Client: How does a binder grip a surface made largely of loops and polar side chains, where every hydrogen bond competes with water? That is the problem at this site on the protein component of ribonuclease P from Saccharospirillaceae.

The target sequence is: MQKPFGFRRDLRLLSPAQFRTVFDQVDVKAPAEHCLLLARHNSENRPRLGFILSKKNVRLAVQRNRIKRYAREYLRLHQQELPPLDIIFMGRKGLGSLSDAELHRLVRKQFEKLSRRARS

The starting nanobody is: EVQLVESGGGLVQPGGSLTLSCAASGFTINKYTTAWYRQAPGKKRELVAGITLNGGTWYMDSVKGRFTISRDNAKNSVYLQMNSLRAEDTAVYYCATLVPSGGYSWNVWGQGTLVTVSS

A model of the two together, with the target as the first chain:
């Protein structure tokens, strides 16, 4: 048996180098009014998720943490439905003001769009 | 004891075809996403193709139209049909499946099968 990975950690982009790698070659994009997902295929055979949520676009830390929680929970539950992508979730204006229901729908919609556009 | 075993590699002429197999034991392969990767000498491992638990497939641009991934649930196996092979396809090919266990994720990798495309 291979050594266990911490679930939350092995599904995250953590280092600046990991983010730079995605920006150097974006394979898939999923734009929306309140967010942009950028992705690159990885060699890890699992999706990984990182965030760019500026104070300019999402002012309050509680708002940024809520957005991260919704997106991470989606990934936890649906990782087997996704290609092995390194994904950057970029926040845009208005994202922090969405209701819980709106945020849940946006997260689902954007990950489904990303997955659809990654398929041949 | 979860395991993936690749087979079907070998020496082939340019333009030829090979079928790679990835047989799973200790788990049911269609419950998880499975992908083929390859690593050529001196290069980093790269994604080739994959198939999700729901049957969605994806391919890297370099192999689109030449390679086809498929799954046979009765044989607990995933296949990579490789047509119109080129010298640049020479690599060790690995299959991998992400199998969740106990709140953690386990990457299950095979040992690899060598594909050589040469005149």
């Amino acid at each position: 048996m291979q050594k266990p990975f911490g679930f939350r950690r092995d599904l995250r982009l953590l280092s600046p180098a990991q983010f730079r790698t995605v920006f150097d070659q974006v394979d898939v994009k999923a734009p929306a009014e309140h967010c942009l997902l950028l992705a690159r295929h990885n060699s890890e055979n699992r999706p990984r998720l990182g965030f760019i949520l500026s104070k300019k676009n999402v002012r309050l830390a509680v708002q940024r943490n809520r957005i991260k929680r919704y997106a991470r929970e989606y990934l936890r539950l649906h990782q087997q439905e996704l290609p092995p992508l390194d994904i950057i979730f970029m926040g845009r204006k208005g994202l922090g003001s969405l209701s819980d229901a709106e945020l849940h729908r946006l997260v689902r919609k954007q990950f489904e769009k990303l997955s659809r556009r990654a398929r041949s | 004891e979860v395991q993936l075993v690749e087979s079907g590699g070998g020496l082939v002429q340019p333009g030829g075809s090979l079928t790679l197999s990835c047989a799973a034991s200790g788990f049911t392969i269609n419950k998880y996403t499975t992908a083929w990767y390859r690593q050529a000498p001196g290069k980093k491992r790269e994604l080739v193709a994959g198939i999700t638990l729901n049957g969605g497939t994806w391919y890297m641009d370099s192999v689109k139209g030449r390679f086809t991934i498929s799954r046979d649930n009765a044989k607990n196996s995933v296949y990579l049909q490789m047509n119109s092979l080129r010298a640049e396809d020479t690599a060790v090919y690995y299959c991998a499946t992400l199998v969740p266990s106990g709140g953690y994720s386990w990457n299950v990798w095979g040992q690899g099968t060598l594909v050589t495309v040469s005149s």

Consultant: It has to replace that water with well-placed partners and cover what nonpolar surface there is. At the start, the binder's CDR1 and CDR3 loops meet target Q80, in a helix. Framework Y37 and R45 and CDR3's N107 hydrogen-bond to the target loop from N42 to N45, while CDR2's W58 rests on target P83 and P84. Numbering is sequential along each chain, with no antibody scheme. All structures and outcomes here are computed from models, and none is measured.

Client: The first step is G56M+L98D, in CDR2 and CDR3. What happens?

Consultant: Predicted affinity falls sharply. Binder L98 lies against target R46 and bonds through its backbone to Q80, while G56 only grazes target R119. The variant has no reliable placement, so its contacts are unknown. Burying a charge in place of leucine may be costly, but the swaps are not separated.

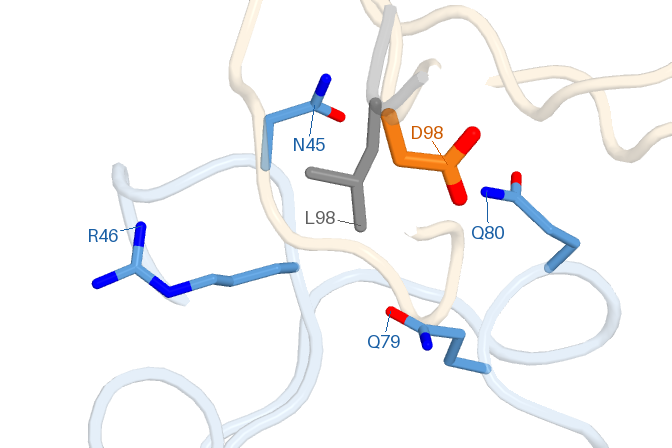
L98D laid onto the earlier pose near target R46 and Q80, with the old side chain gray, the new one orange and target residues blue. Dashes in these pictures mark polar contacts in a single prediction; a bond that most other predictions lack is treated as absent in the text.

Client: What about T97Q+L98D, both in CDR3?

Consultant: This also ranks far lower than the start. Binder T97 only brushes target N45, and the new complex cannot be modelled with confidence. Suspicion falls on the shared aspartate, though it never appears alone. The start remains the incumbent, the best design so far.

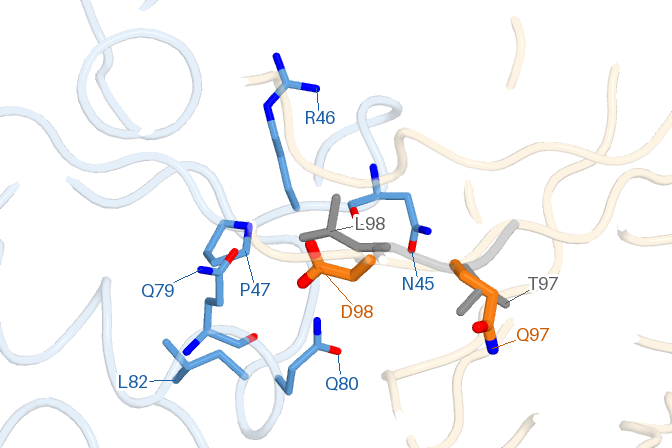
T97Q+L98D laid onto the earlier pose near target N45, R46 and Q80.

Client: And W106Y, further along CDR3?

Consultant: Predicted affinity rises greatly, making this the incumbent. Tryptophan lies on target M1, Q2 and P4, whereas tyrosine settles on F7. Elsewhere, binder Y37, R45 and T57 gain hydrogen bonds to target N45, S43 and S120, respectively. The smaller ring plausibly lets the whole nanobody seat better.

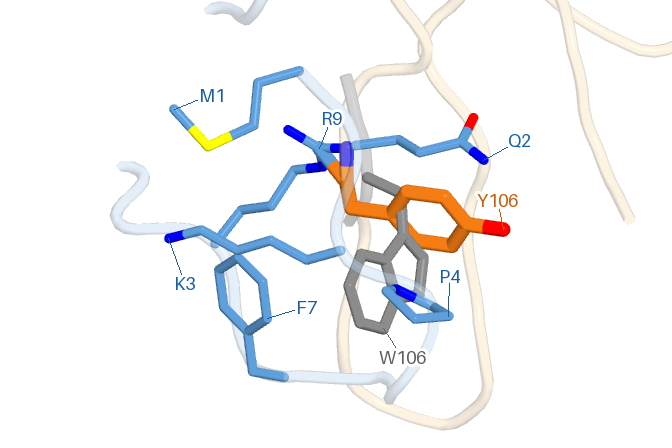
W106Y with target M1, Q2, P4 and F7.

Client: With Y106 in place, how does G103I+N107P fare?

Consultant: It ranks lower. Binder N107 hydrogen-bonds to target N45 and the E44 backbone; proline has no donor and simply leans on target R46. Isoleucine at CDR3 position 103, previously without a steady partner, just reaches target R76. Binder S105 also loses its bond to target Q79, so lost polar contacts are a likely cause.

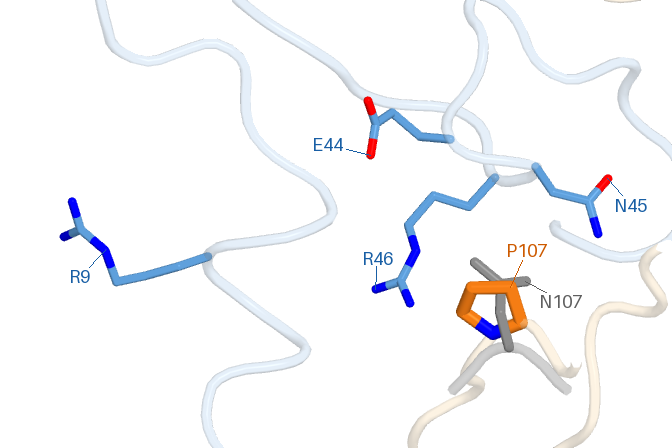
N107P with target E44, N45 and R46.

Client: What does T33N+T57K do, in CDR1 and CDR2?

Consultant: Predicted affinity is essentially unchanged. Asparagine gives up threonine's bond to the target Q80 side chain and adds one to the L82 backbone, perhaps an even trade. Binder position 57 holds target S120 backbone to backbone, which lysine does too.

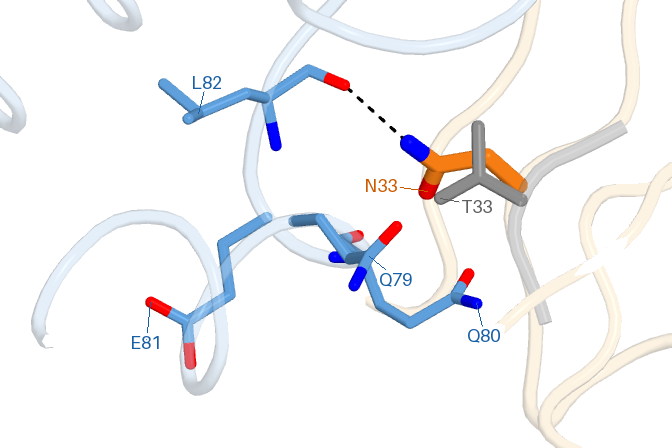
T33N with target Q80 and L82.

Client: How about L98S+S105Q in CDR3?

Consultant: The pair is predicted to weaken binding. Serine at 98 keeps the backbone bond to target Q80 but loses leucine's packing against R46 and Q79. Glutamine at 105 exchanges a bond to target Q79 for one to Q80 and lies against F7 and Q79. Those contacts may not repay the lost nonpolar bulk.

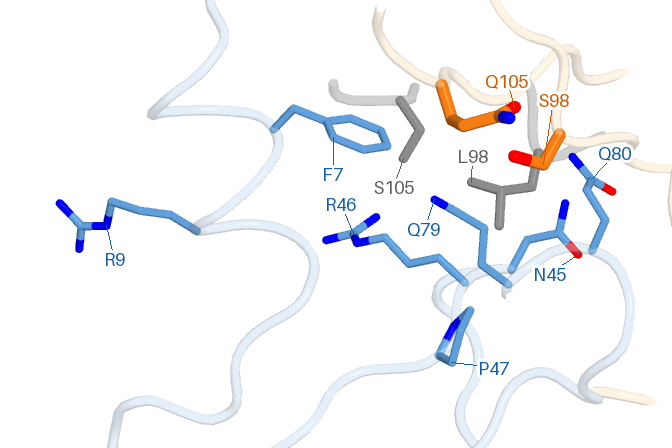
L98S+S105Q with target F7, R46, Q79 and Q80.

Client: And T33N by itself?

Consultant: It ranks level with the incumbent. Asparagine makes the same trade between target Q80 and L82, suggesting that T57K was masking no benefit. T33 stays.

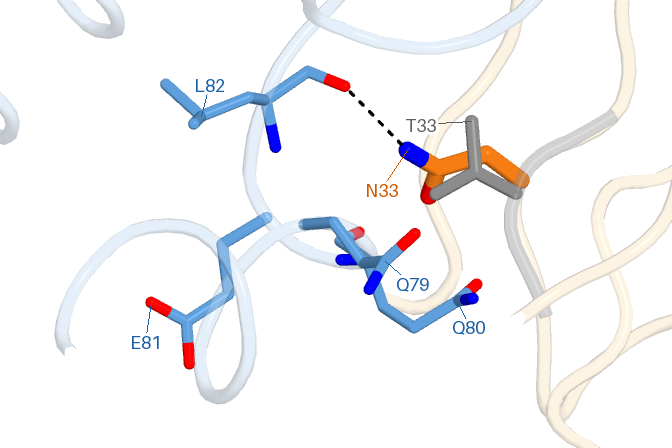
T33N with target Q79, Q80, E81 and L82.

Client: What comes of G103S in CDR3?

Consultant: Predicted binding holds steady. Serine forms a backbone-to-backbone bond with target F7 that glycine lacks, and binder Y106 picks up target M1. An added bond may only repay the cost of displacing water and ordering a loop.

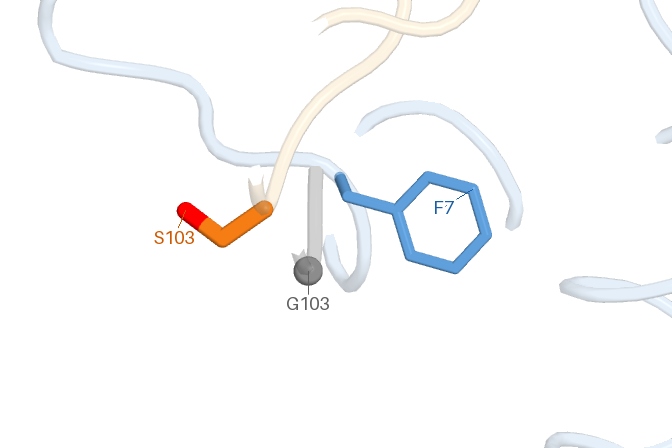
G103S with target F7.

Client: Next is V99L+N107Y, in the same loop.

Consultant: That variant is predicted to bind far more weakly, and no dependable pose emerges. Binder V99 only skims target Q80, whereas N107 bonds to target E44 and N45. A bulky ring may not fit where the small amide sits, although this step alone cannot assign blame.

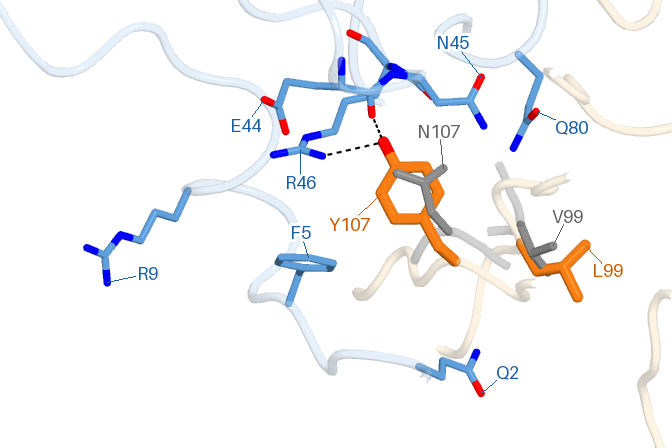
V99L+N107Y with target E44, N45, R46 and Q80.

Client: What about S105E+N107Q?

Consultant: Predicted affinity falls. Glutamine retains asparagine's bonds to target E44 and N45, while glutamate bonds to target Q80 where serine bonded to Q79. The backbone bond to target N45 shifts from binder A96 to T97, and binder Y59 and P100 lose packing. The longer side chains may be nudging the interface out of place.

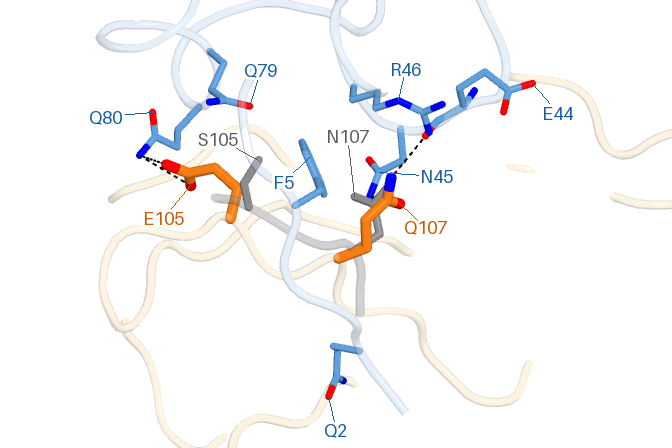
S105E+N107Q with target E44, N45, Q79 and Q80.

Client: And N107R alone?

Consultant: It ranks far lower, with no trustworthy pose. Here position 107 is isolated. Asparagine's short amide seems matched to target E44 and N45, while arginine is much longer and would bring positive charge near target R46.

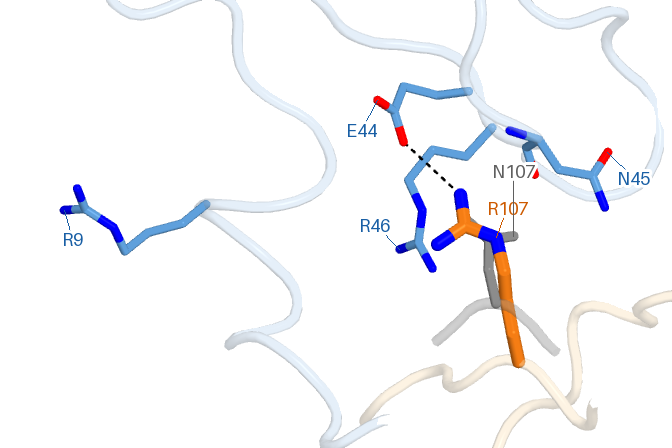
N107R with target R9, E44, N45 and R46.

Client: How does K31G+G56R compare, in CDR1 and CDR2?

Consultant: The ranking hardly moves. Neither residue at binder position 31 has a lasting target contact. Arginine at 56 lies against target R119, which glycine only grazes, but like charges come close and binder T57 loses its bond to target S120. Gains and costs may cancel.

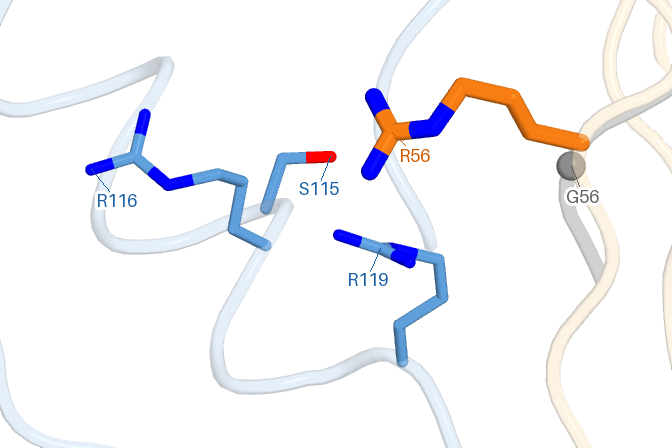
G56R with target S115, R116 and R119.

Client: What about T57D+V99L?

Consultant: Predicted affinity stays about the same. Aspartate preserves the backbone bond to target S120, and leucine, like valine, scarcely meets target Q80. Tolerance of V99L here points to N107Y as the trouble in the earlier pair.

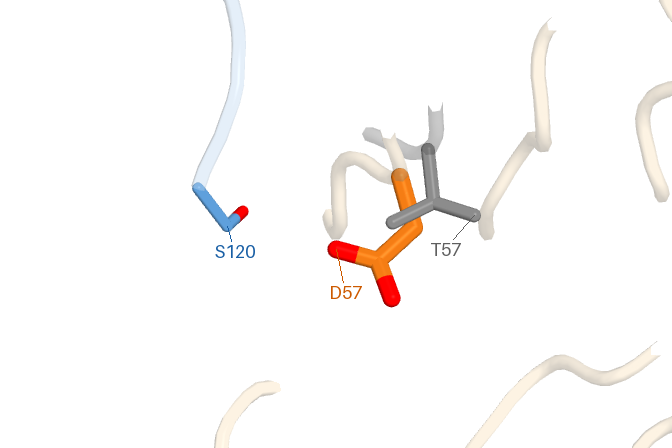
T57D with target S120.

Client: And G56Y+A96T, in CDR2 and at the base of CDR3?

Consultant: This design is predicted to bind more weakly. Tyrosine gains packing against target R119. Threonine still touches target N45 but lacks alanine's backbone bond to it, and N45 also loses a bond from binder Y37 and packing from W109. The branched side chain may crowd that cluster, though neither swap is isolated.

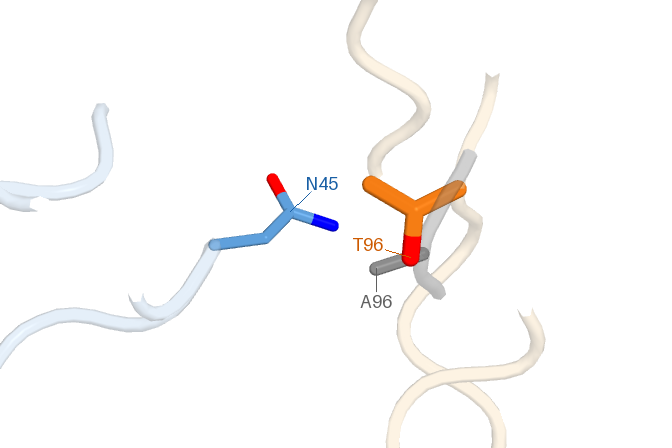
A96T with target N45.

Client: What does K31R do in CDR1?

Consultant: It makes no real difference to predicted binding. Arginine, like lysine, keeps a positive charge and finds no steady partner on the target. The incumbent still carries only W106Y.

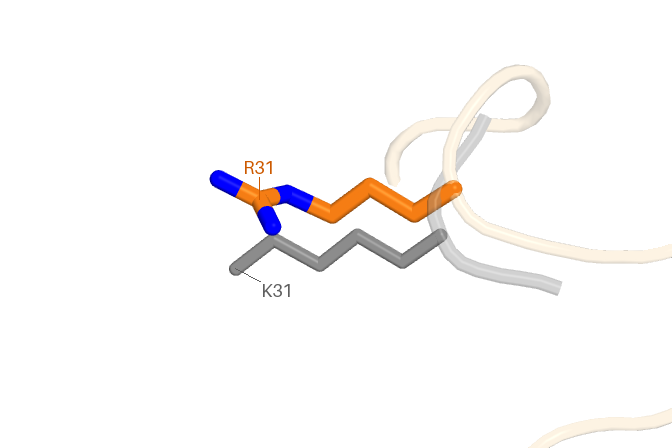
K31R, with no target residue near enough to draw.

Client: How about T33Q+P100T, in CDR1 and CDR3?

Consultant: Together they are predicted to strengthen binding, and both join the incumbent. Glutamine reaches the backbones of target Q79 and L82, replacing threonine's side-chain bonds to Q80 while its own backbone still holds Q80. Where proline only packed against target Q80, T100 adds a hydrogen bond and touches Q79. The pair appears to satisfy this helix end better, but the credit cannot be divided.

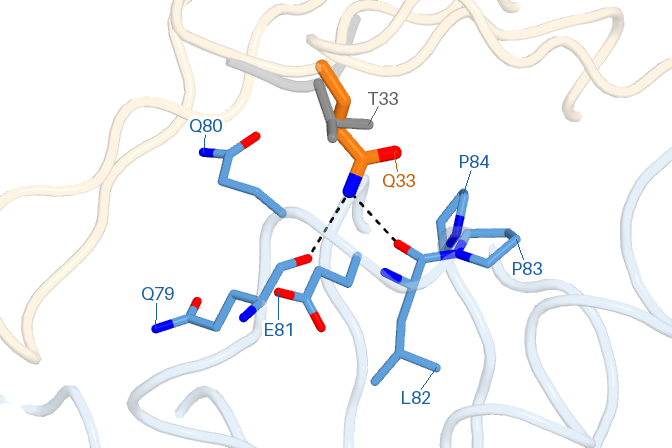
T33Q with target Q79, Q80 and L82.

Client: What does T57K do on that background?

Consultant: It ranks alongside the incumbent and is not kept. In this pose, threonine and lysine alike merely brush target R119, so the side chain seems to have little to act on.

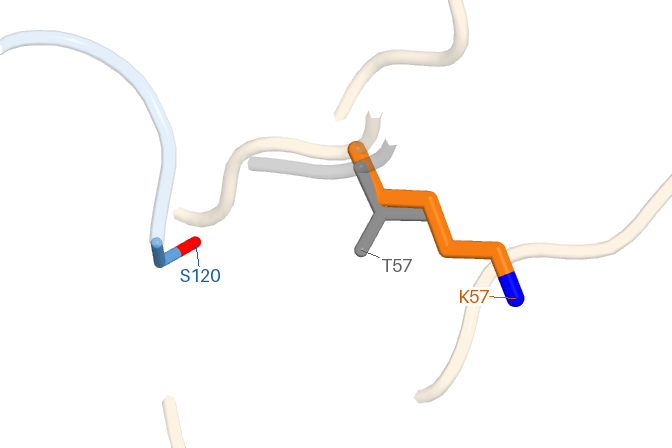
T57K with target S120.

Client: And T52D+T57Y, both in CDR2?

Consultant: The variant ranks higher and becomes the incumbent. Both threonines only graze target R119. Now D52 forms a salt bridge with it, while Y57 lies against target S120 and bonds to it backbone to backbone. Charge pairing and ring packing plausibly secure the target's C-terminal tail, though either swap could dominate.

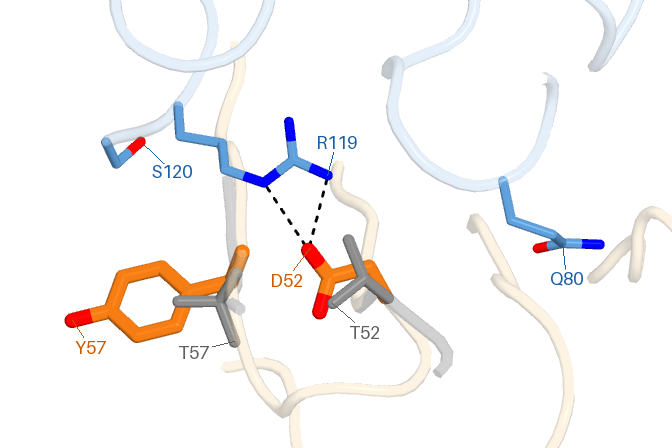
T52D+T57Y with target Q80, R119 and S120.

Client: What about L98I+S105E in CDR3?

Consultant: Predicted affinity falls steeply. Leucine packs against target F5 and Q79, whereas isoleucine meets R46 instead. Glutamate keeps a bond to target Q79 but loses serine's backbone bond to F5. Binder Q33 and T100 also lose bonds to target Q80. Altered branching, added length or charge could each unsettle the loop.

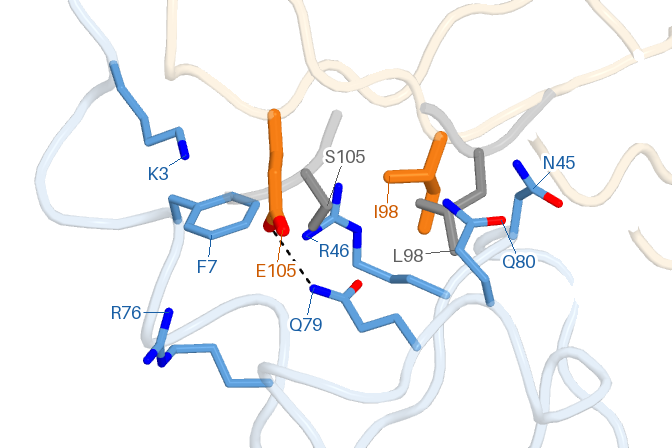
L98I+S105E with target F7, R46, Q79 and Q80.

Client: Which design is best overall?

Consultant: The one carrying T33Q+T52D+T57Y+P100T+W106Y. It is predicted to bind far more tightly than the start, and its interface is modelled with confidence.

Its sequence is: EVQLVESGGGLVQPGGSLTLSCAASGFTINKYQTAWYRQAPGKKRELVAGIDLNGGYWYMDSVKGRFTISRDNAKNSVYLQMNSLRAEDTAVYYCATLVTSGGYSYNVWGQGTLVTVSS

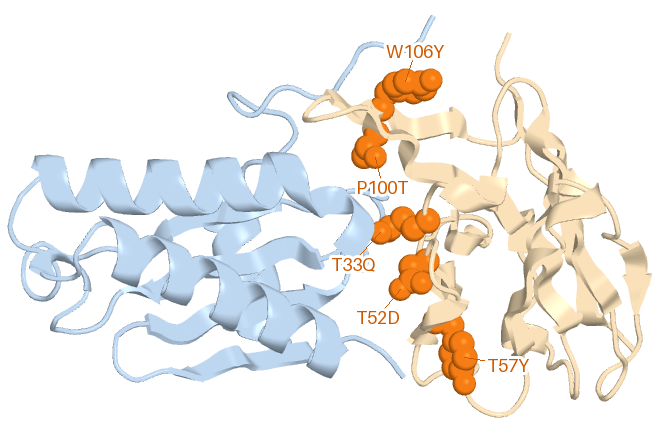
The final complex, with the target pale blue, the binder pale orange and the side chains of T33Q+T52D+T57Y+P100T+W106Y as orange spheres.

Client: So what does this target want from a binder?

Consultant: The predictions favor closely fitted hydrogen bonds around target N45 and Q80. At N45, that means asparagine at binder 107 and probably a small residue at 96, supported by framework Y37 and W109, with binder R45 holding target S43. Around Q80, they favor glutamine at 33 together with threonine at 100, plus leucine at 98 and serine at 105, although the evidence for these comes from paired swaps.

Tyrosine in place of tryptophan at 106 gives the clearest predicted gain. The target's tail suits aspartate at 52 combined with tyrosine at 57, and binder L47, W58 and M60, never varied, supply nonpolar cover for target H41, P83 and P84. Position 31 appears to matter little. The predictions argue against bulky residues or proline at 107, replacing L98, lengthening S105 and crowding A96, and they give no reason to assume that an extra contact is a gain.